Minibinder design against a short chain type dehydrogenase

The target is a short chain type dehydrogenase from leotiomyceta.

Target sequence: MAQSLEGKIAIVTGSSGGIGRAISLKLSSAGCVVICADIHETAKEDTLSTHEAVVSQGGTAEFVKVDVTDAAQVENVVRHAVEKFGRLDIMINNAGVALESSNPKPIWDFSQEVWDKDIAVNSTGVFLGCKYASAQMIKQQPLPCGDRGWILNIASIFGLQGSMYVAGYVASKHAVMGVTRAAAMDCASQRIHVNALCPGYTDTAFISSLTPEQRAVVQQKHPFRGLGKPEDVANAALFLVSEESTWISGVGLPVDGGYTAL

Starting binder sequence: SKMTSEELLEEFLELLSEVFEILKEQNGGGEISSEDFEEMTFLRQLAEELAKDEDGDESLELLIEFLRNYIEENR

Computed backbone of the complex, before any changes:
């Protein structure tokens, strides 16, 4: 049986491309109303923005411009969901960027400016999403299943492992894991799930033009099916924000084809 | 003449720097998306491994060709 999120209200940050777009489409196909929150409305992948793509397929979505580093804007998008649709059930904190230079540096030469920006978007943005979503969910009546909501944070395999020369980014994604665990513990008595996904390397617009020979080089490092797709991450997201994730909270789930299993 | 593994890696890294700037421009300048950044970081690590592998030069040349084509198509 297909899972159903019929009538649930979701916000997805970083929704205009990549994994965020795939999650938005997947949740809509399961019956969610989706608020597509991003600083940019347009998508690299398609002439249709994410909310336009949802609507074209018969779903309900809208776009709201949100800078996740701005507490007022994050609070505002949560308020918007309540004013327009009556409640918030699902918060997907997916917005993320990197400021790392094209010539990344070892820890002793790593720029504090780069560090601060990575933290502000990838860590503080997730924190603010958790803060304002949970504050709203606590005020709401539980759903018939007894739960008040689902918060899902998109970290990375860089939140599970290190990598040379990218200390700010690695730290920012590890902080997402810490926020997830702390928020899950705080939210447990309120029946709010807080989990993280840790995606591996996905087949993005950037690498979509690899020839078959070039792709074979890249895919030999990926033990299960080569590179993932944004839809692979979206499938995991759907499960973790569904009522079937009953006793799962506080985890970081790798969605990486086994990349980090070593 | 034939480039050494170290020379191939240097060329790869120069090209990757150009791709990085293209990706930043596509993202509105100043920053790149997490997904693009992670893919670039993966490619850098892979290139560094290939440069140390005694049989890795042909694969490294394939990655160099990818970056050249990407730059040509997206500039």
């Amino acid at each position: 049986m297909a899972q159903s999120l019929e009538g649930k209200i979701a916000i997805v940050t970083g929704s205009s491309g990549g994994i965020g777009r795939a999650i938005s489409l997947k949740l809509s196909s399961a019956g969610c109303v989706v608020i597509c929150a991003d600083i940019h409305e347009t998508a690299k992948e398609d002439t249709l923005s994410t909310h336009e793509a949802v609507v074209s397929q018969g779903g309900t979505a809208e776009f709201v411009k949100v800078d996740v580093t701005d507490a007022a804007q994050v609070e505002n998008v949560v308020r918007h969901a309540v004013e327009k649709f009556g409640r918030l059930d699902i918060m997907i904190n997916n917005a993320g960027v990197a400021l790392e230079s094209s010539n990344p540096k070892p820890i002793w030469d790593f720029s504090q400016e780069v560090w601060d920006k990575d933290i502000a978007v990838n860590s503080t943005g997730v924190f603010l999403g958790c803060k304002y979503a949970s504050a709203q969910m606590i005020k709401q009546q539980p759903l018939p299943c007894g739960d008040r909501g689902w918060i899902l944070n998109i970290a990375s395999i860089f939140g599970l492992q290190g990598s040379m020369y990218v200390a700010g980014y690695v730290a920012s994604k590890h902080a997402v894991m810490g926020v997830t665990r702390a928020a899950a513990m705080d939210c447990a008595s309120q029946r709010i799930h807080v989990n993280a996904l840790c995606p591996g390397y996905t087949d993005t617009a950037f690498i979509s033009s690899l020839t078959p020979e070039q792709r074979a080089v890249v895919q030999q490092k990926h033990p299960f099916r080569g590179l993932g797709k944004p839809e692979d991450v979206a499938n995991a997201a759907l499960f973790l924000v569904s009522e079937e994730s009953t006793w799962i909270s506080g985890v970081g789930l790798p969605v990486d084809g086994g990349y980090t299993a070593l | 003449s034939k480039m050494t593994s170290e020379e191939l890696l240097e060329e790869f890294l120069e090209l990757l720097s150009e791709v990085f700037e293209i990706l930043k421009e596509q993202n509105g300048g100043g920053e790149i998306s997490s997904e693009d950044f992670e893919e670039m970081t993966f490619l850098r690590q892979l290139a560094e491994e290939l440069a140390k592998d005694e049989d890795g030069d042909e694969s490294l040349e394939l990655l160099i060709e990818f970056l050249r084509n990407y730059i040509e198509e997206n500039r």

All structures and binding effects described here are computed predictions, not measurements.

Candidate 1 makes the binder swaps Glu35Arg, Phe42Ser and Ser59Glu. Glu35 hydrogen-bonds to the backbone of target Ile19, Phe42 sits among target Tyr201, Val218, Lys221 and His222, and Ser59 touches target Val217. The predicted effect is strongly unfavorable for binding, so the starting design remains the parent sequence. Arg35 loses the backbone bond and approaches the like-charged target Lys173, while Ser42 keeps only Tyr201. Either change could outweigh the new hydrogen bond from Glu59 to target Gln220.

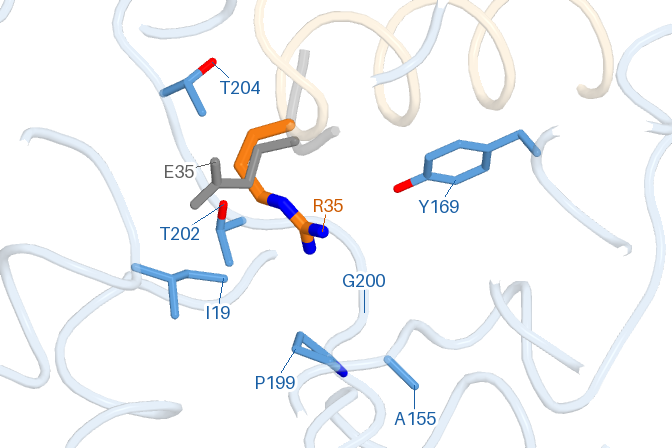
Glu35Arg near target Ile19, Ala155 and Thr204, with the old side chain gray, the new one orange and target residues blue. Dashes in these pictures mark polar contacts in a single prediction; only those that persist from model to model count as bonds in the text.

Candidate 2 makes Glu39Asn and Tyr70Trp. Glu39 bonds to the backbone of target Thr202, and both old residues lie against target Phe206. In predicted binding, this variant outperforms the parent sequence, and both swaps carry forward. Asn39 keeps the Thr202 bond and adds one to target Thr204, while Trp70 bonds to the Phe206 backbone. Binder Asp36 trades its salt bridge with target Lys44 for a bond to Thr204. The richer hydrogen bonding along this target loop probably helps.

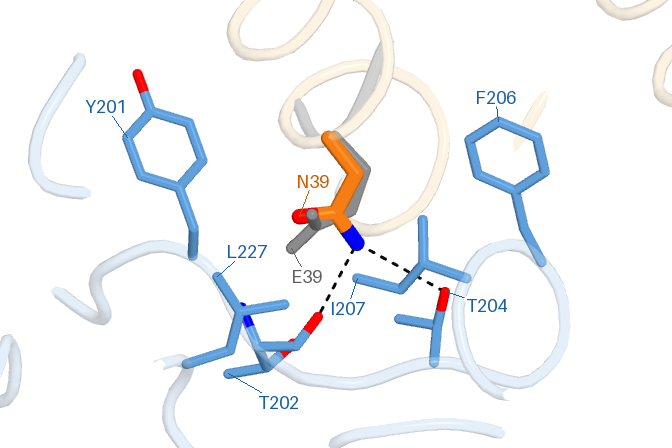
Glu39Asn beside target Thr202, Thr204, Phe206 and Ile207.

Candidate 3 combines Asn39Gly, Leu46Ile and Leu63Val. Asn39 bonds to target Thr202 and Thr204, Leu46 touches target Val217, Val218 and Lys221, and Leu63 meets Val217. The predicted outcome is a loss of affinity. Gly39 makes neither bond, Ile46 keeps only Val218, and Val63 hardly reaches Val217, so lost polar and nonpolar contacts may both contribute.

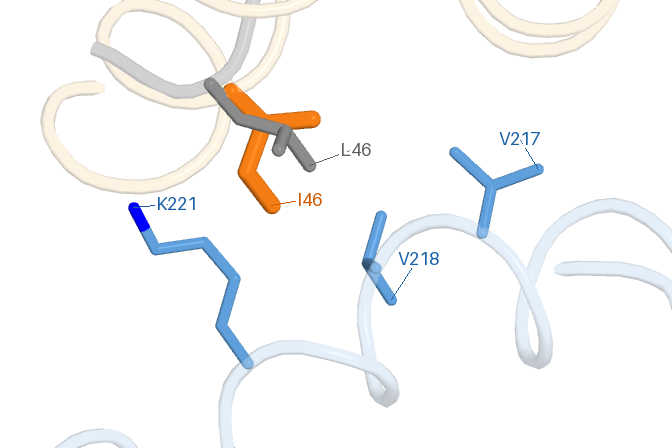
Leu46Ile with target Val217, Val218 and Lys221.

Candidate 4 makes Gly30Glu and Glu31Ser in a loop and Phe42Trp in the second helix. Gly30 grazes target Leu99, Glu31 forms a salt bridge with target Lys117, and Phe42 contacts target Tyr201, Val218, Lys221 and His222. The modelled effect is favorable for binding, and all three join the parent sequence. Glu30 still only grazes Leu99, and Ser31 gives up the salt bridge. Trp42 retains aromatic packing and hydrogen-bonds to the Val218 backbone, making its indole a plausible, though not isolated, source of the gain.

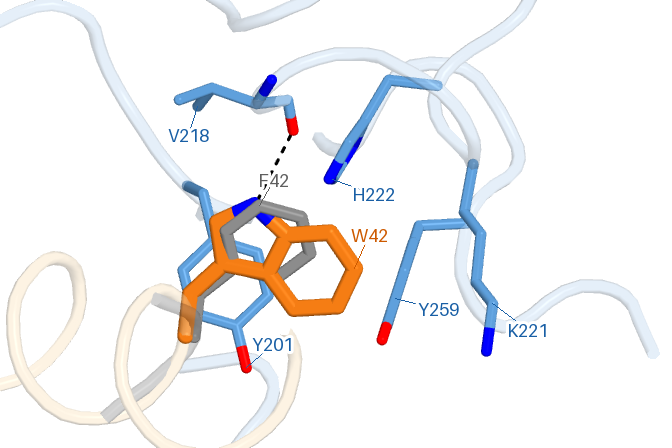
Phe42Trp among target Tyr201, Val218, Lys221 and His222.

Candidate 5 pairs Glu35Arg with Leu46Lys. Glu35 bonds to the target Ile19 backbone, and Leu46 rests on target Val217 and Val218. The variant's computed binding falls far below that of the parent sequence. Arg35 bonds instead to the target Ala155 backbone but again sits near target Lys173. Lys46 bonds to the Val217 backbone and leaves Val218. Charge repulsion and a charged group on a nonpolar patch are both likely costs.

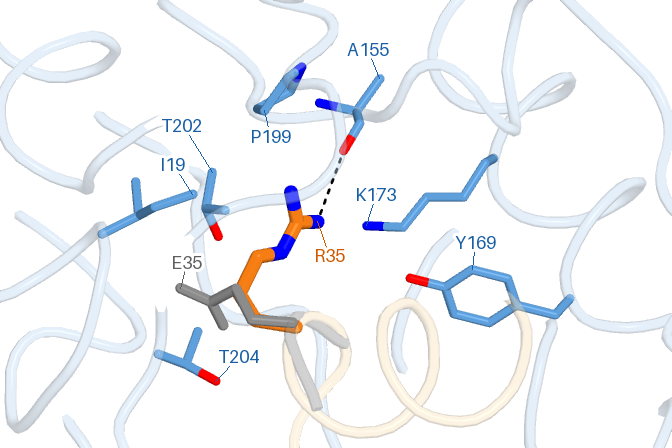
Glu35Arg with target Ile19, Ala155 and Lys173.

Candidate 6 makes Asn39Gln, Arg44Phe and Phe66Met. Asn39 bonds to target Thr202 and Thr204, Arg44 bonds to the target Met164 backbone, and Phe66 nestles against target Phe206, Ile207, Leu210 and Gln214. The prediction is a large loss of affinity. Gln39 drops the Thr202 bond, Phe44 exchanges its bond for contact with target Tyr165, and Met66 leaves Phe206 and Ile207. Binder Trp70 also loses its hydrogen bond, suggesting a looser hold on the Phe206 loop.

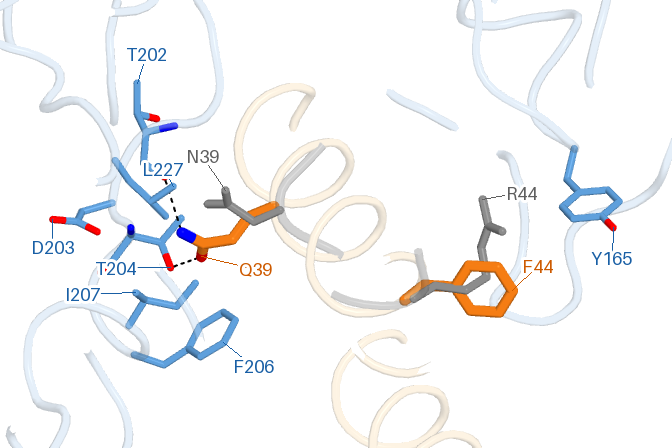
Asn39Gln and Arg44Phe with target Tyr165, Thr202, Thr204 and Phe206.

Candidate 7 combines Glu35Tyr, Arg44Val and Phe66Tyr. Glu35 engages target Ile19, Arg44 touches target Pro104 and Met164, and Phe66 covers the patch around target Phe206. The expected effect is strongly unfavorable for binding. The binder cannot be placed reliably on the target, so there are no contacts to explain the result.

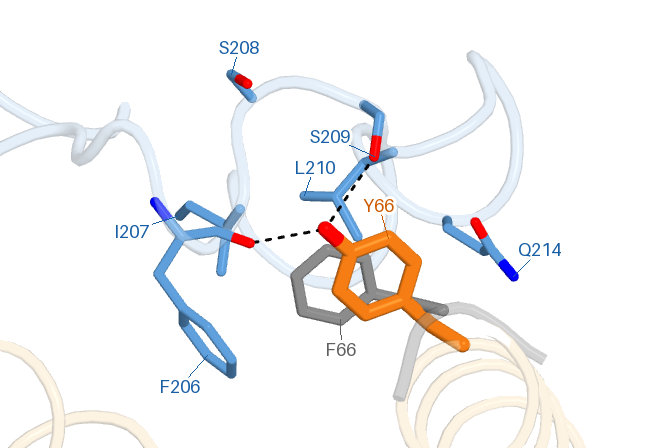
Phe66Tyr with target Phe206, Ile207, Leu210 and Gln214.

Candidate 8 makes Leu16Ala, Phe20Tyr and Phe66His. Leu16 brushes target Ser102, Phe20 lies along target Leu99 to Ser102, and Phe66 meets target Phe206, Ile207, Leu210 and Gln214. In modelled binding, the variant underperforms the parent sequence. Ala16 has no lasting contact, and Tyr20 keeps only target Ser101. His66 bonds to the Phe206 backbone but loses Ile207 and Gln214. A smaller, polar ring may suit this largely hydrophobic patch less well.

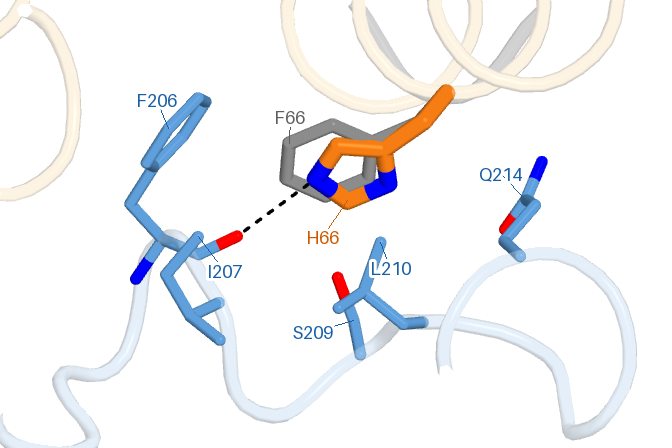
Phe66His beside target Phe206, Ile207 and Leu210.

Candidate 9 combines Glu38Tyr, Leu46Val and Leu62Met. Glu38 hydrogen-bonds to target Ser156 and Tyr169, Leu46 touches target Val217 and Val218, and Leu62 meets target Glu213 and Gln214. The predicted outcome is a large drop in affinity. No dependable bound arrangement emerges. A bulky ring may not fit where the carboxylate sits, but that is conjecture.

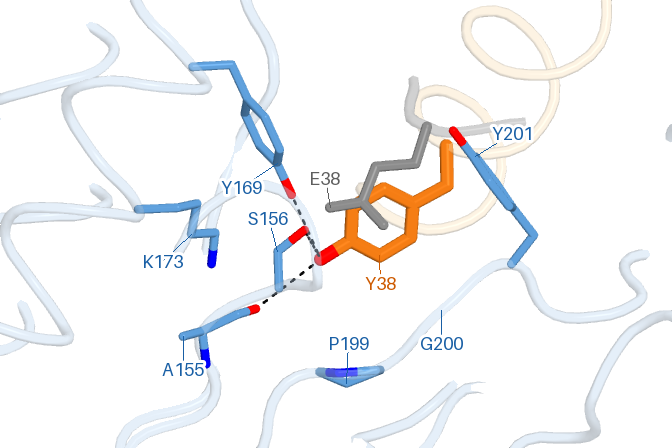
Glu38Tyr near target Ser156, Tyr169 and Tyr201.

Candidate 10 makes Ser17Gly, Phe20Ala and Ser34Ala. Ser17 bonds to target Ser102, Phe20 covers target Leu99 to Ser102, and Ser34 bonds to target Tyr169 and the backbones of target Gly96 and Val97. The computed effect is about neutral for binding, and the parent sequence stays. Both serines' bonds disappear, and Ala20 touches only Ser102. These contacts may be dispensable, or offset by new ones from binder Ile32 to target Ser101 and binder Leu67 to target Phe206.

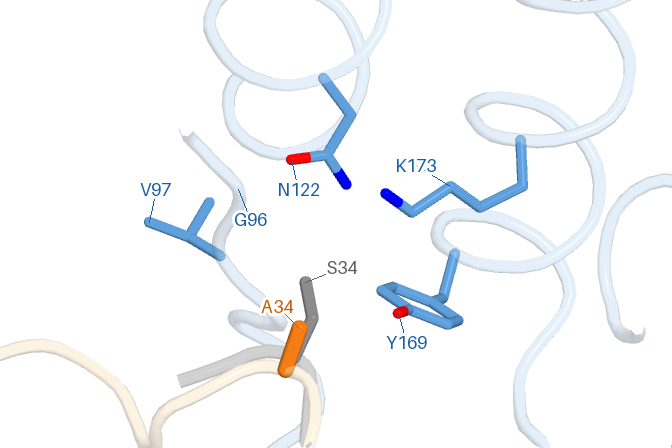
Ser34Ala with target Gly96, Val97 and Tyr169.

Candidate 11 combines Gln26Met, Leu43Trp and Leu62Val. Gln26 touches target Lys44, Leu43 meets target Phe206 and Val218, and Leu62 contacts target Glu213 and Gln214. This variant is predicted to bind far less well than the parent sequence. Met26 has no stable contact, and Val62 loses Glu213 and a hydrogen bond to Gln214. Trp43 reaches target Leu210, but binder Leu23 and Asn39 come away from Phe206, possibly crowded out by the larger ring.

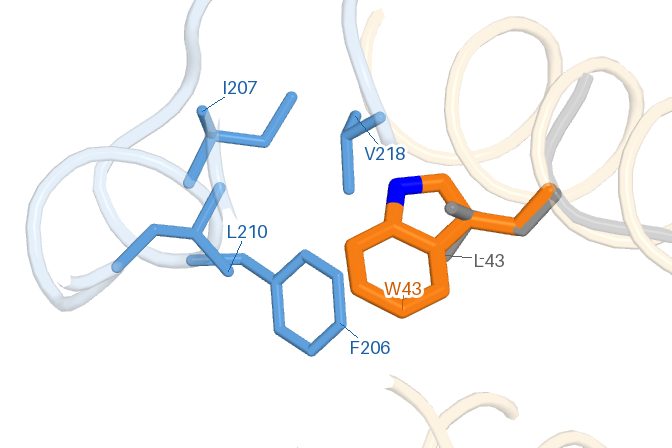
Leu43Trp among target Phe206, Leu210 and Val218.

Candidate 12 pairs Leu63Met with Phe66Met in the third helix. Leu63 touches target Val217, and Phe66 contacts target Phe206, Ile207, Leu210 and Gln214. The expected outcome is a loss of affinity. Met63 keeps Val217, while Met66 again leaves Phe206 and Ile207 for target Val218. The missing aromatic ring therefore seems the likelier cause.

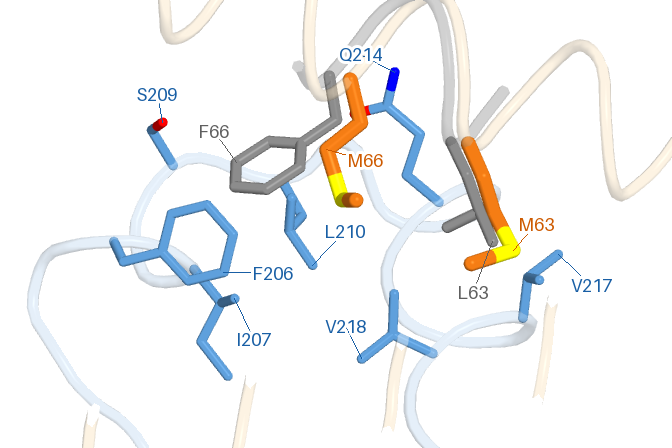
Phe66Met and Leu63Met with target Phe206, Ile207, Val217 and Val218.

Candidate 13 makes Ser17Val, Glu38Asp and Leu50Arg. Ser17 bonds to target Ser102, Glu38 bonds to target Ser156 and Tyr169, and Leu50 skims target Val217 and Gln220. The predicted effect is unfavorable for binding. Val17 touches Ser102 without bonding, Asp38 keeps the same partners, and Arg50 bonds to Gln220. The contacts do not clearly explain the decline, though the shorter aspartate may bond with poorer geometry.

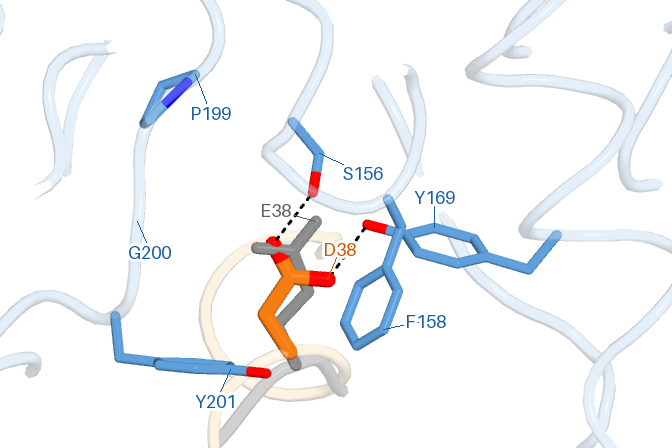
Glu38Asp beside target Ser156, Phe158, Tyr169 and Tyr201.

Candidate 14 combines Phe20Gly, Ser31Gly and Ser59Lys. Phe20 lies along target Leu99 to Ser102, Ser31 touches target Val97, and Ser59 meets target Val217. In computed binding, the variant outperforms the parent sequence and replaces it. Both glycines make only glancing contact, and Lys59 keeps Val217. Binder Glu21 gains a hydrogen bond to Ser102, and binder Ser17 shifts its bond to that residue's backbone. Removing bulk may let the first helix settle against this target loop.

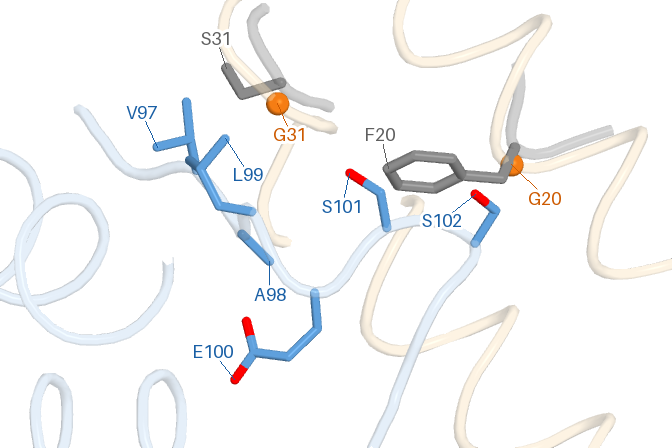
Phe20Gly and Ser31Gly along target Val97 to Ser102.

Candidate 15 pairs Asn39Asp with Leu50Met. Asn39 bonds to target Thr202 and Thr204, and Leu50 lightly touches target Val217 and Gln220. The prediction is essentially no change in affinity, and neither swap is kept. Asp39 retains the Thr204 bond but not the one to Thr202, while Met50 gains packing against Val217 as binder Leu46 loses it. Small gains and losses may cancel.

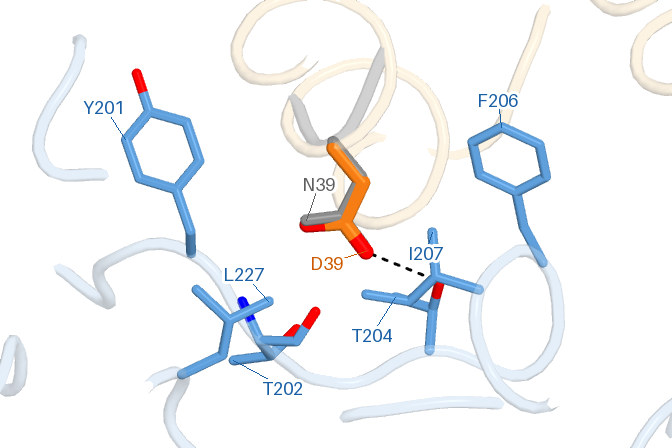
Asn39Asp with target Thr202, Thr204, Phe206 and Ile207.

The best design overall is candidate 14, predicted to bind far better than the start, with a confidently modelled interface. It differs from the start by Phe20Gly, Gly30Glu, Glu31Gly, Glu39Asn, Phe42Trp, Ser59Lys and Tyr70Trp.

Final binder sequence: SKMTSEELLEEFLELLSEVGEILKEQNGGEGISSEDFENMTWLRQLAEELAKDEDGDEKLELLIEFLRNWIEENR

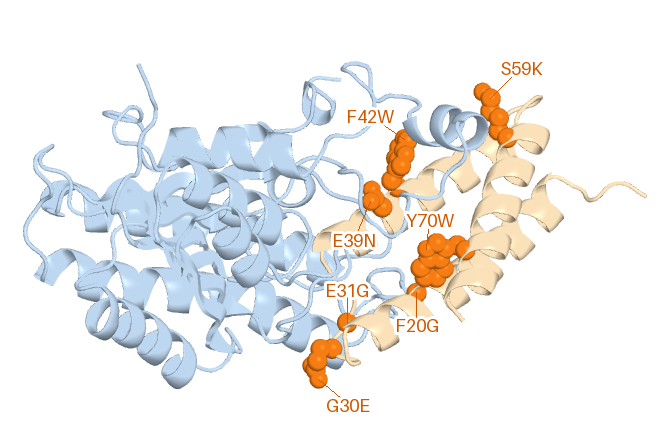
The final complex, with the target pale blue, the binder pale orange and side chains that differ from the start as orange spheres.

Because every candidate changes several residues, preferences at single positions are inferences. The predictions favor an interface carried by the binder's second and third helices. It has glutamate at 35 for the target Ile19 backbone and at 38 for target Ser156 and Tyr169. Position 39 suits a short polar side chain, asparagine or aspartate, that reaches target Thr204. Tryptophans at 42 and 70 combine packing with hydrogen bonds to the target backbone. Phenylalanine at 66 and leucines at 43, 46, 62 and 63 cover the target surface from Phe206 to Val218, while positions 20 and 31 can be small.

The predictions disfavor designs with arginine at binder position 35, near target Lys173, or tyrosine at 35 or 38. They also argue against shortening Glu38, putting glycine or glutamine at 39, enlarging Leu43, or giving up the aromatic ring at 42 or the phenylalanine at 66.